# Interface edits in a minibinder against a CopG family protein

The starting design was a 94-residue minibinder, modelled against a CopG family ribbon-helix-helix protein from Halorientalis brevis.

Target sequence: MESPDRTQRVTVRVPENLLDEYDDVCDDRGVSRSEAIRNHMQQTIEDCEMTTRQMPADDDLSTAYRALLRITKGGGWVQRDRACGYLAQQLPDIDKSNAYGLLIKPLRQMGYLRQQVSDDGRHISLKVRA

Starting design: SKSERLREMAAIVRLMKPRMDDGDFADFLFDFSKETGTSIKELLGFLPKKEAKKQKVVALANAKADAAAAGISPADFNPADYNLGFSENDFDDD

Predicted starting complex, target first:
């Protein structure tokens, strides 16, 4: 017996109320649970293809780096304040005031970002490295 | 002596500045400031005025970010708690 398009079964344990809430969201969107999960997997792969760099091992840092790649369209310059605001929208425990210390500083120290003051001295910019 | 110590600190700050991006240099300055008991303003005094002004922007932004992460409101922010030696009002208005 051969399977021309190989599929695999994945089983995860989830809290019951998390699953119920997720199913409600899926129903509101008109998709099955399985479709939603596959779409998320595909989006994660596409986000990572914006760069050849290995993603950070920490999930929050990986999410932050992918978000920064998106707003810089695969790498480039963005103002630090705008980056902080965007990350606060993307991650649940992040607000604009803590985004630098929790996300941007570690990413910079790991080599994913560089930081520079603008020539006029008015803005701090980040280079998102692809 | 005090003057030998100042010359050593100046040499280190000037050596490190071109070898680091602005974020790494700000981290270096904070650590060096704590280690030596010398304010960030004093350490930046070893650099040309234009470079010092740019680095004050980064140092102030980082201190405010650290204060916010510690739960300190902007109204309660105190530059002295972060070894700055300057405040937002000390920037050149010209």
């Amino acid at each position: 017996m051969e399977s021309p398009d190989r599929t695999q079964r994945v089983t995860v344990r989830v809290p019951e109320n998390l699953l119920d809430e997720y199913d409600d969201v899926c129903d509101d969107r008109g998709v099955s649970r399985s479709e939603a999960i596959r779409n998320h997997m595909q989006q994660t792969i596409e986000d990572c293809e914006m760069t050849t760099r290995q993603m950070p091992a920490d999930d929050d840092l990986s999410t932050a780096y992918r978000a920064l790649l998106r707003i810089t369209k695969g790498g480039g310059w963005v103002q630090r304040d705008r980056a902080c605001g965007y990350l606060a929208q993307q991650l649940p425990d992040i607000d604009k005031s803590n985004a630098y210390g929790l996300l941007i500083k570690p990413l910079r120290q790991m080599g994913y970002l560089r930081q520079q003051v603008s020539d006029d001295g008015r803005h701090i910019s980040l280079k998102v490295r692809a | 002596s005090k003057s030998e110590r100042l010359r050593e600190m100046a040499a280190i700050v000037r050596l490190m500045k071109p070898r680091m991006d602005d974020g790494d240099f700000a981290d270096f300055l904070f650590d060096f400031s704590k280690e030596t008991g010398t304010s960030i303003k004093e350490l930046l005094g070893f650099l040309p005025k234009k470079e010092a002004k740019k680095q004050k922007v980064v140092a102030l932004a980082n201190a405010k970010a650290d204060a916010a992460a510690a739960g300190i409101s902007p109204a309660d922010f105190n530059p002295a708690d972060y070894n700055l030696g300057f405040s937002e009002n000390d920037f050149d208005d010209d």

The binder sat on the target through two regions. Its loop residue Asp21 and the adjoining Asp22 of helix 2 lay along the target strand from Arg114 to Val117, while its Gly23, Asp24 and Asp27 engaged the target's Arg108. On binder helix 4, Lys54, Val57 and Val58 rested against the target's Val117 and Ile124, and Asn62, Ala65 and Ala68 met a patch comprising the target's Arg80, Tyr100 and Ser97. Every structure and binding outcome described here came from computation, and none was measured. Edited positions always belong to the binder.

1. Changing aspartate 21 to phenylalanine gave a large predicted loss. Asp21 had packed on the target's Arg114 and hydrogen-bonded to the backbone of Gln115. A phenyl ring cannot make that bond, which may have mattered, although the mutant could not be placed reliably enough to tell.

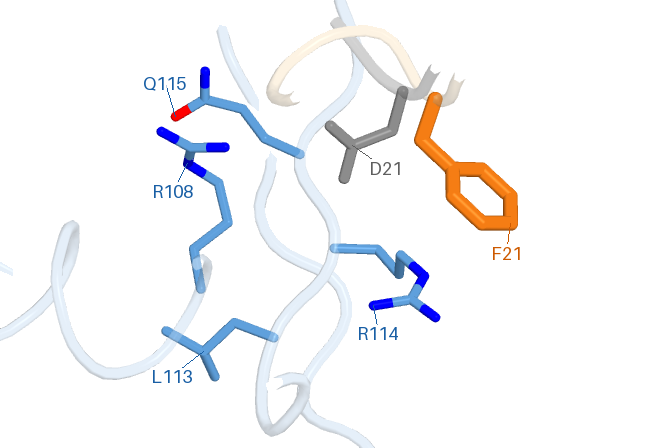
Aspartate 21 to phenylalanine near target Arg114 and Gln115, with the old side chain gray, the new one orange and target residues blue. These views use one predicted model apiece and draw its polar contacts as dashes; a bond that most other predictions lack is treated as absent in the text.

2. The edit of aspartate 21 to glycine was computed to be strongly unfavorable, and no dependable binding mode emerged. Glycine removed the side chain and probably loosened the loop. With both a large and a minimal replacement faring poorly, the starting design appeared to rely on the aspartate's contacts.

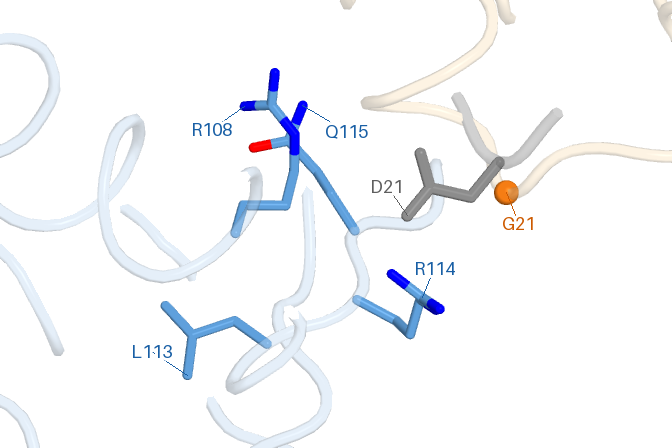
Aspartate 21 to glycine, beside target Arg114 and Gln115.

3. A mutant combining glycine 23 to glutamate, lysine 54 to serine and valine 58 to leucine underperformed badly in silico. Gly23 had offered a backbone hydrogen bond to the target's Arg108, while Lys54 and Val58 had covered Val117 and Ile124, respectively. Glutamate may have crowded the interface, or serine left it underpacked, but the uncertain pose could not distinguish these possibilities.

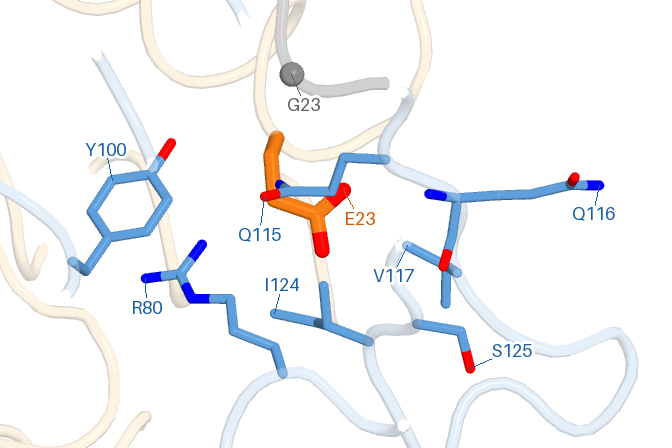
Glycine 23 to glutamate, overlaid on the earlier design's pose, with target Gln115, Gln116 and Val117.

4. Aspartate 22 to serine, lysine 54 to tryptophan and asparagine 62 to phenylalanine together made binding much less likely, by the model, which found no convincing placement. Asp22 had hydrogen-bonded along the target strand, Lys54 had touched Val117, and Asn62 had bonded to Arg80. Shortening the first and putting rings at the others could have disturbed both binding regions.

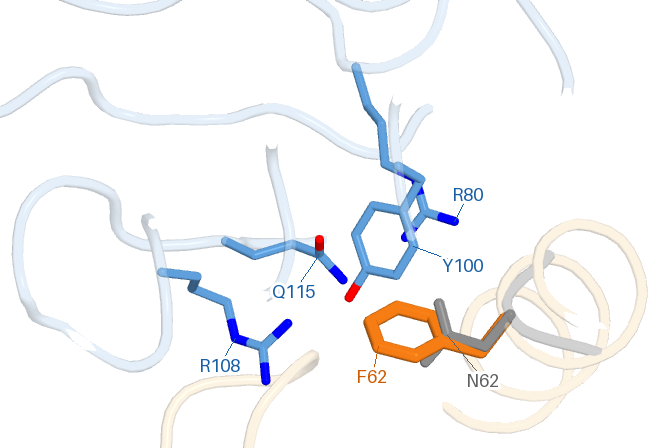
Asparagine 62 to phenylalanine, superposed on the earlier pose, near target Arg80 and Tyr100.

5. Pairing valine 58 to leucine with glutamate 88 to aspartate produced a large predicted gain, and this mutant became the best design so far. Leu58 reached the target's Val117 as well as Ile124, plausibly filling that hydrophobic patch better. The binder's Gly23 gained a backbone bond to Gln115, and its Lys54 a salt bridge to Asp119. Loop position 88 had no persistent target contact in either form, but neither edit was tested alone.

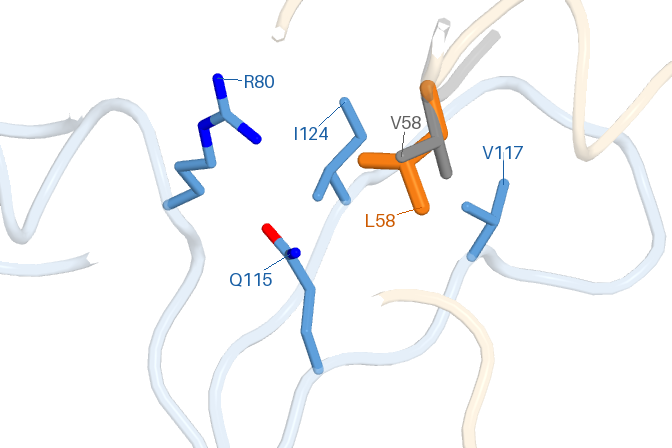
Valine 58 to leucine, with target Val117 and Ile124.

6. Glycine 23 to tryptophan with aspartate 27 to threonine was computed to be highly unfavorable, leaving the binder's position unresolved. Gly23 had approached the target's Arg108 and Gln115 through its backbone, probably with little room for an indole ring. Threonine also lacked the charge that had paired Asp27 with Arg108.

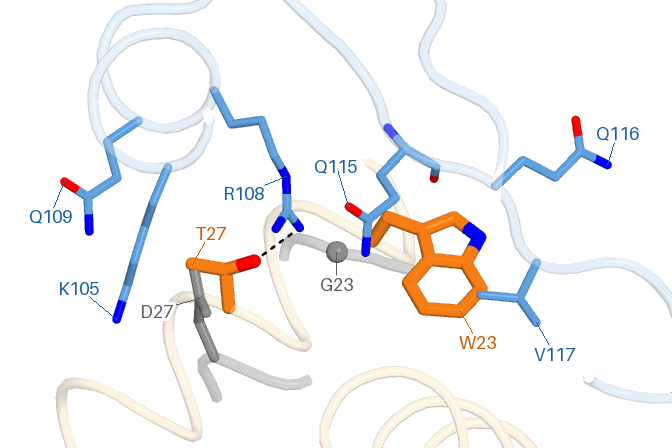
Glycine 23 to tryptophan and aspartate 27 to threonine, near target Arg108, Gln109 and Gln115.

7. With alanine 65 to glycine, the mutant outperformed the best design so far in silico and replaced it. Ala65 had packed on the target's Tyr100, whereas Gly65 only grazed Ser97, Tyr100 and Gly101. Removing the methyl group may have let helix 4 settle more favorably, since the binder's Asn62 gained a hydrogen bond to Tyr100 and its Leu58 now touched Gln115. The bond from binder Asp21 to the Gln115 backbone was lost.

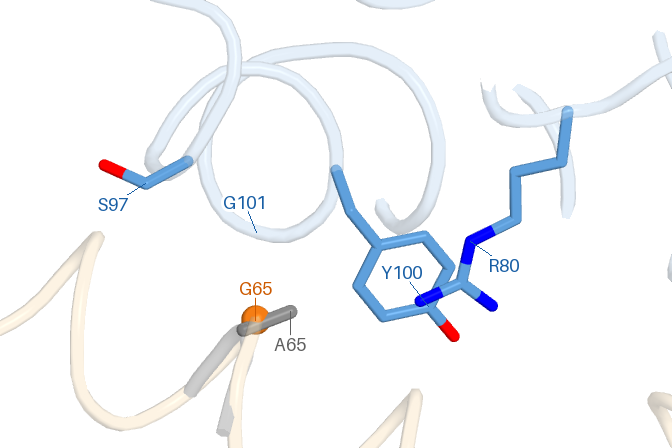
Alanine 65 to glycine, beside target Ser97, Tyr100 and Gly101.

8. A large predicted loss followed aspartate 27 to lysine and asparagine 62 to glutamine, and the mutant had no trustworthy pose. Lysine put a positive charge where Asp27 had paired with the target's Arg108, inviting repulsion. Glutamine kept the amide of Asn62, but its extra length may have misaligned the bonds to the target's Arg80 and Tyr100.

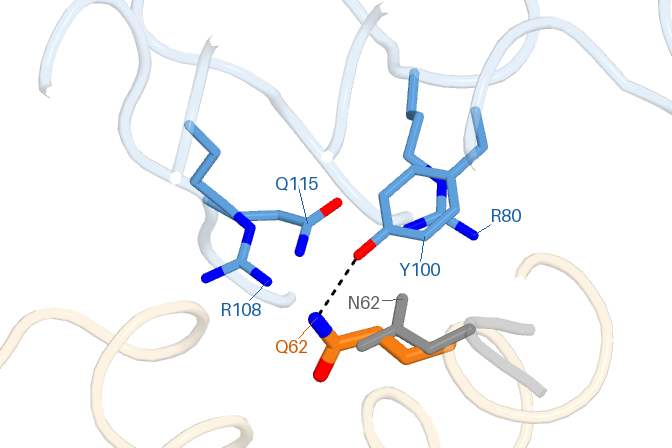
Asparagine 62 to glutamine, with target Arg80 and Tyr100.

9. The mutant carrying aspartate 66 to proline and alanine 68 to threonine was far less likely to bind, by the model, and could not be docked with confidence. Asp66 had formed a salt bridge with the target's Lys105, and Ala68 had rested on Ser97 and Asn98. Proline removed the charge, and both it and the branched threonine could have destabilized helix 4.

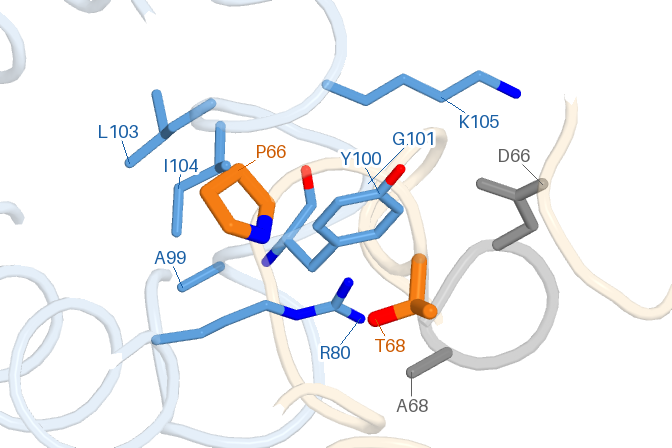
Aspartate 66 to proline and alanine 68 to threonine, laid onto the earlier pose, near target Tyr100, Gly101 and Lys105.

10. Aspartate 21 to alanine, aspartate 22 to glutamate and alanine 61 to serine jointly underperformed by a wide margin in silico. Alanine could not keep the salt bridge that Asp21 now made with the target's Arg114, and glutamate may have been too long for Asp22's bond to the Val117 backbone. Ala61 had bonded to the target's Arg80 through its main chain. No clear pose was available to test these explanations.

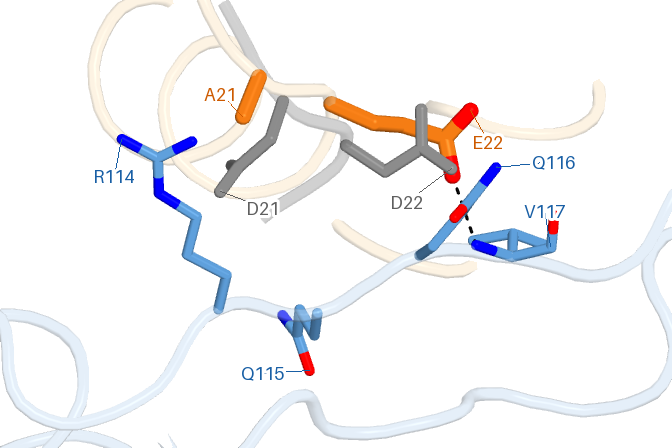
Aspartate 22 to glutamate and aspartate 21 to alanine, along target Arg114 to Val117.

11. Alanine 61 to valine with alanine 69 to isoleucine brought a steep predicted loss. Val61 packed on the target's Arg80 and Tyr100 in place of a backbone bond to Arg80, while Ile69 met Gly101 and Leu102 as alanine had. The binder's Asn62 lost its bond to Arg80 and its packing on Tyr100, and its Asp22 lost the backbone pairing with Gln115. The added bulk may have shifted the binder.

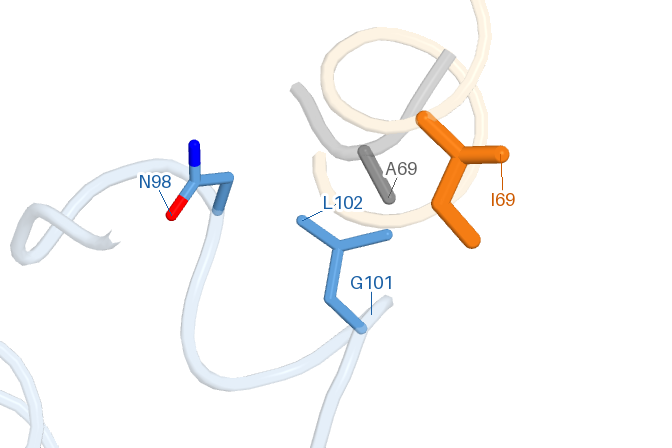
Alanine 69 to isoleucine, with target Asn98, Gly101 and Leu102.

12. Lysine 50 to glutamine, combined with alanine 69 to isoleucine, was computed to be very unfavorable. Position 50 only brushed the target's Asp119 in either form, and position 69 still packed on Gly101 and Leu102, so the contacts did not explain the result. Isoleucine was common to this mutant and the previous one, which cast suspicion on it.

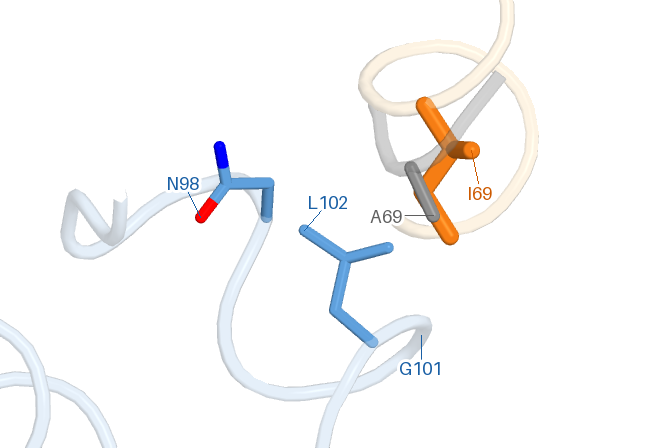
Alanine 69 to isoleucine in the mutant with Gln50, facing target Gly101 and Leu102.

13. Aspartate 21 to phenylalanine, aspartate 66 to glutamate and glycine 85 to aspartate together gave a predicted gain and were carried forward. Phe21 traded the salt bridge with the target's Arg114 for packing on both Arg114 and Trp77. Glu66 kept the salt bridge to Lys105 and added packing, while position 85 had no regular target contact. The binder's Asp22 gained hydrogen bonds to Gln116 and packing on Val117, although its Asp24 left Arg108, and its Lys54 and Val57 stopped packing on Asp119 and Ile124, respectively. Phe21 alone had fared poorly in the starting design, so its effect probably depended on context, and no single edit could be credited.

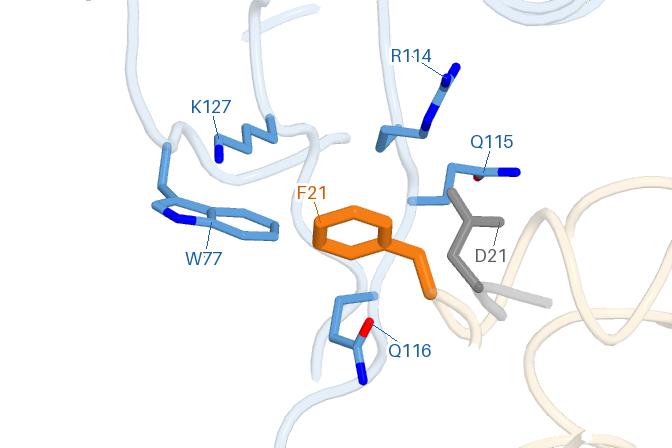
Aspartate 21 to phenylalanine, with target Trp77 and Arg114.

14. On its own, alanine 69 to leucine made binding much less likely, by the model. Leucine touched the target's Gly101 and Leu102, just as alanine had, so the contacts offered no explanation. Together with the isoleucine mutants, the result suggested that this helical surface had room for only a small side chain.

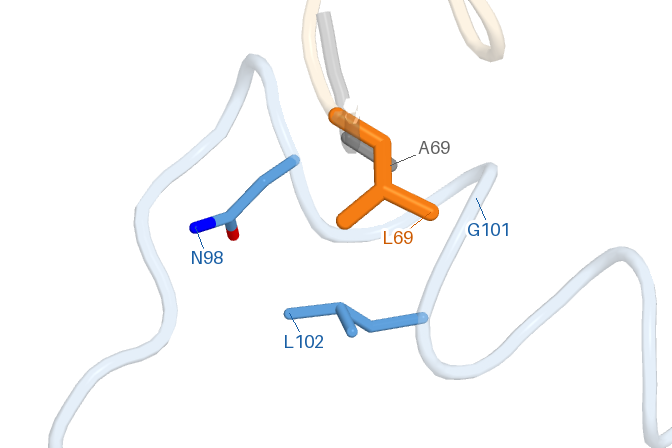
Alanine 69 to leucine, against target Asn98, Gly101 and Leu102.

15. The mutant with aspartate 22 to asparagine and lysine 54 to arginine underperformed heavily in silico. Asn22 still packed on the target's Gln116 and bonded to the Val117 backbone, but lost its hydrogen bonds to Gln115 and Gln116. Arg54 stayed on Val117, replacing the salt bridge to Asp119 with packing and a bond to its backbone. The binder's Phe21 also left Trp77. New contacts from its Leu58 and Asn62 to Gln115 apparently did not compensate.

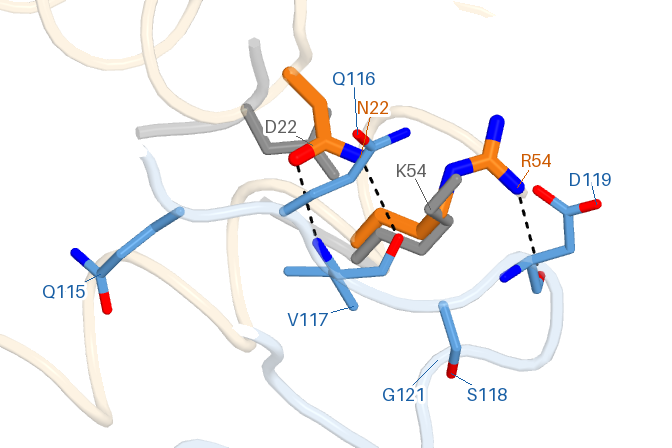
Aspartate 22 to asparagine and lysine 54 to arginine, near target Gln115, Gln116, Val117 and Asp119.

16. Changing asparagine 62 to tryptophan was computed to be strongly unfavorable, and the binding mode became uncertain. Asn62 had hydrogen-bonded to the target's Arg80 and Tyr100 while packing on the tyrosine. A bulky indole probably could not fit there or reproduce those bonds, consistent with the earlier mutants containing phenylalanine or glutamine at this position.

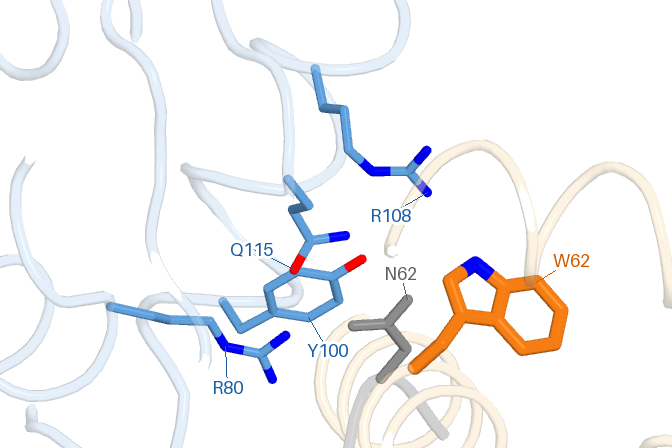
Asparagine 62 to tryptophan, overlaid on the earlier pose, with target Arg80 and Tyr100.

17. Aspartate 24 to tyrosine resulted in a large predicted loss. Asp24 had by now formed a salt bridge with the target's Arg114, and tyrosine merely packed against that residue. The charge pairing appeared more valuable here than aromatic contact, perhaps because position 21 no longer supplied an acid.

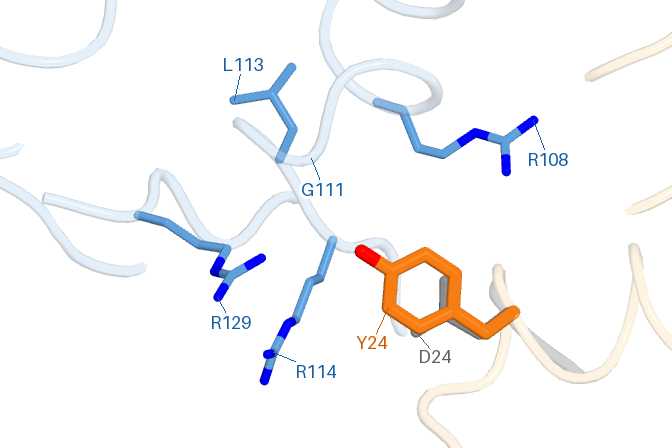
Aspartate 24 to tyrosine, near target Arg108 and Arg114.

The best design overall was mutant 13, which carried Phe21, Leu58, Gly65, Glu66, Asp85 and Asp88. It had a confidently predicted interface and far outperformed the starting design in silico.

Final design: SKSERLREMAAIVRLMKPRMFDGDFADFLFDFSKETGTSIKELLGFLPKKEAKKQKVLALANAKGEAAAAGISPADFNPADYNLDFSDNDFDDD

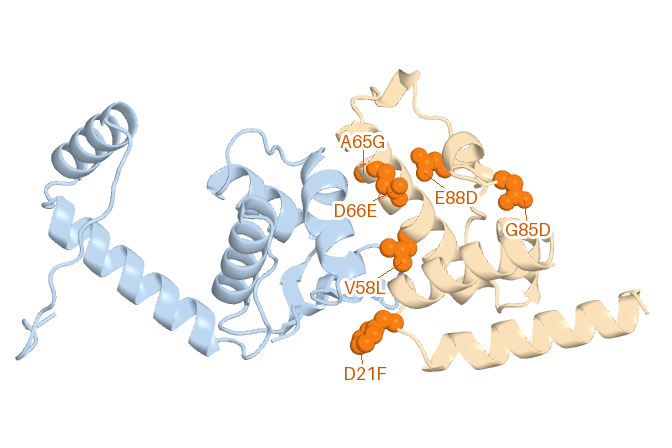
The final complex, with the target pale blue, the binder pale orange and side chains that differ from the start as orange spheres.

For this target, the predictions favored a binder that followed the Gln115 to Val117 strand with Asp22 and Gly23, and supplied acids at positions 24, 27 and 66 for the target's Arg114, Arg108 and Lys105. Phenylalanine at 21, against the target's Trp77 and Arg114, was favored only in the later design and alongside other edits. On helix 4, the preferred arrangement placed Lys54 by the target's Asp119, Leu58 over Val117 and Ile124, and the compact amide of Asn62 at Arg80 and Tyr100. Small residues completed that face, with glycine at 65 and alanine at 61, 68 and 69.

The clearest changes to avoid, according to the predictions, were added bulk at 62 or 69 and an aromatic replacement for the acid at 24. Combined edits also argued, less directly, against replacing Asp22, Gly23, Asp27 or Lys54, enlarging Ala61 or Ala68, or placing proline in helix 4.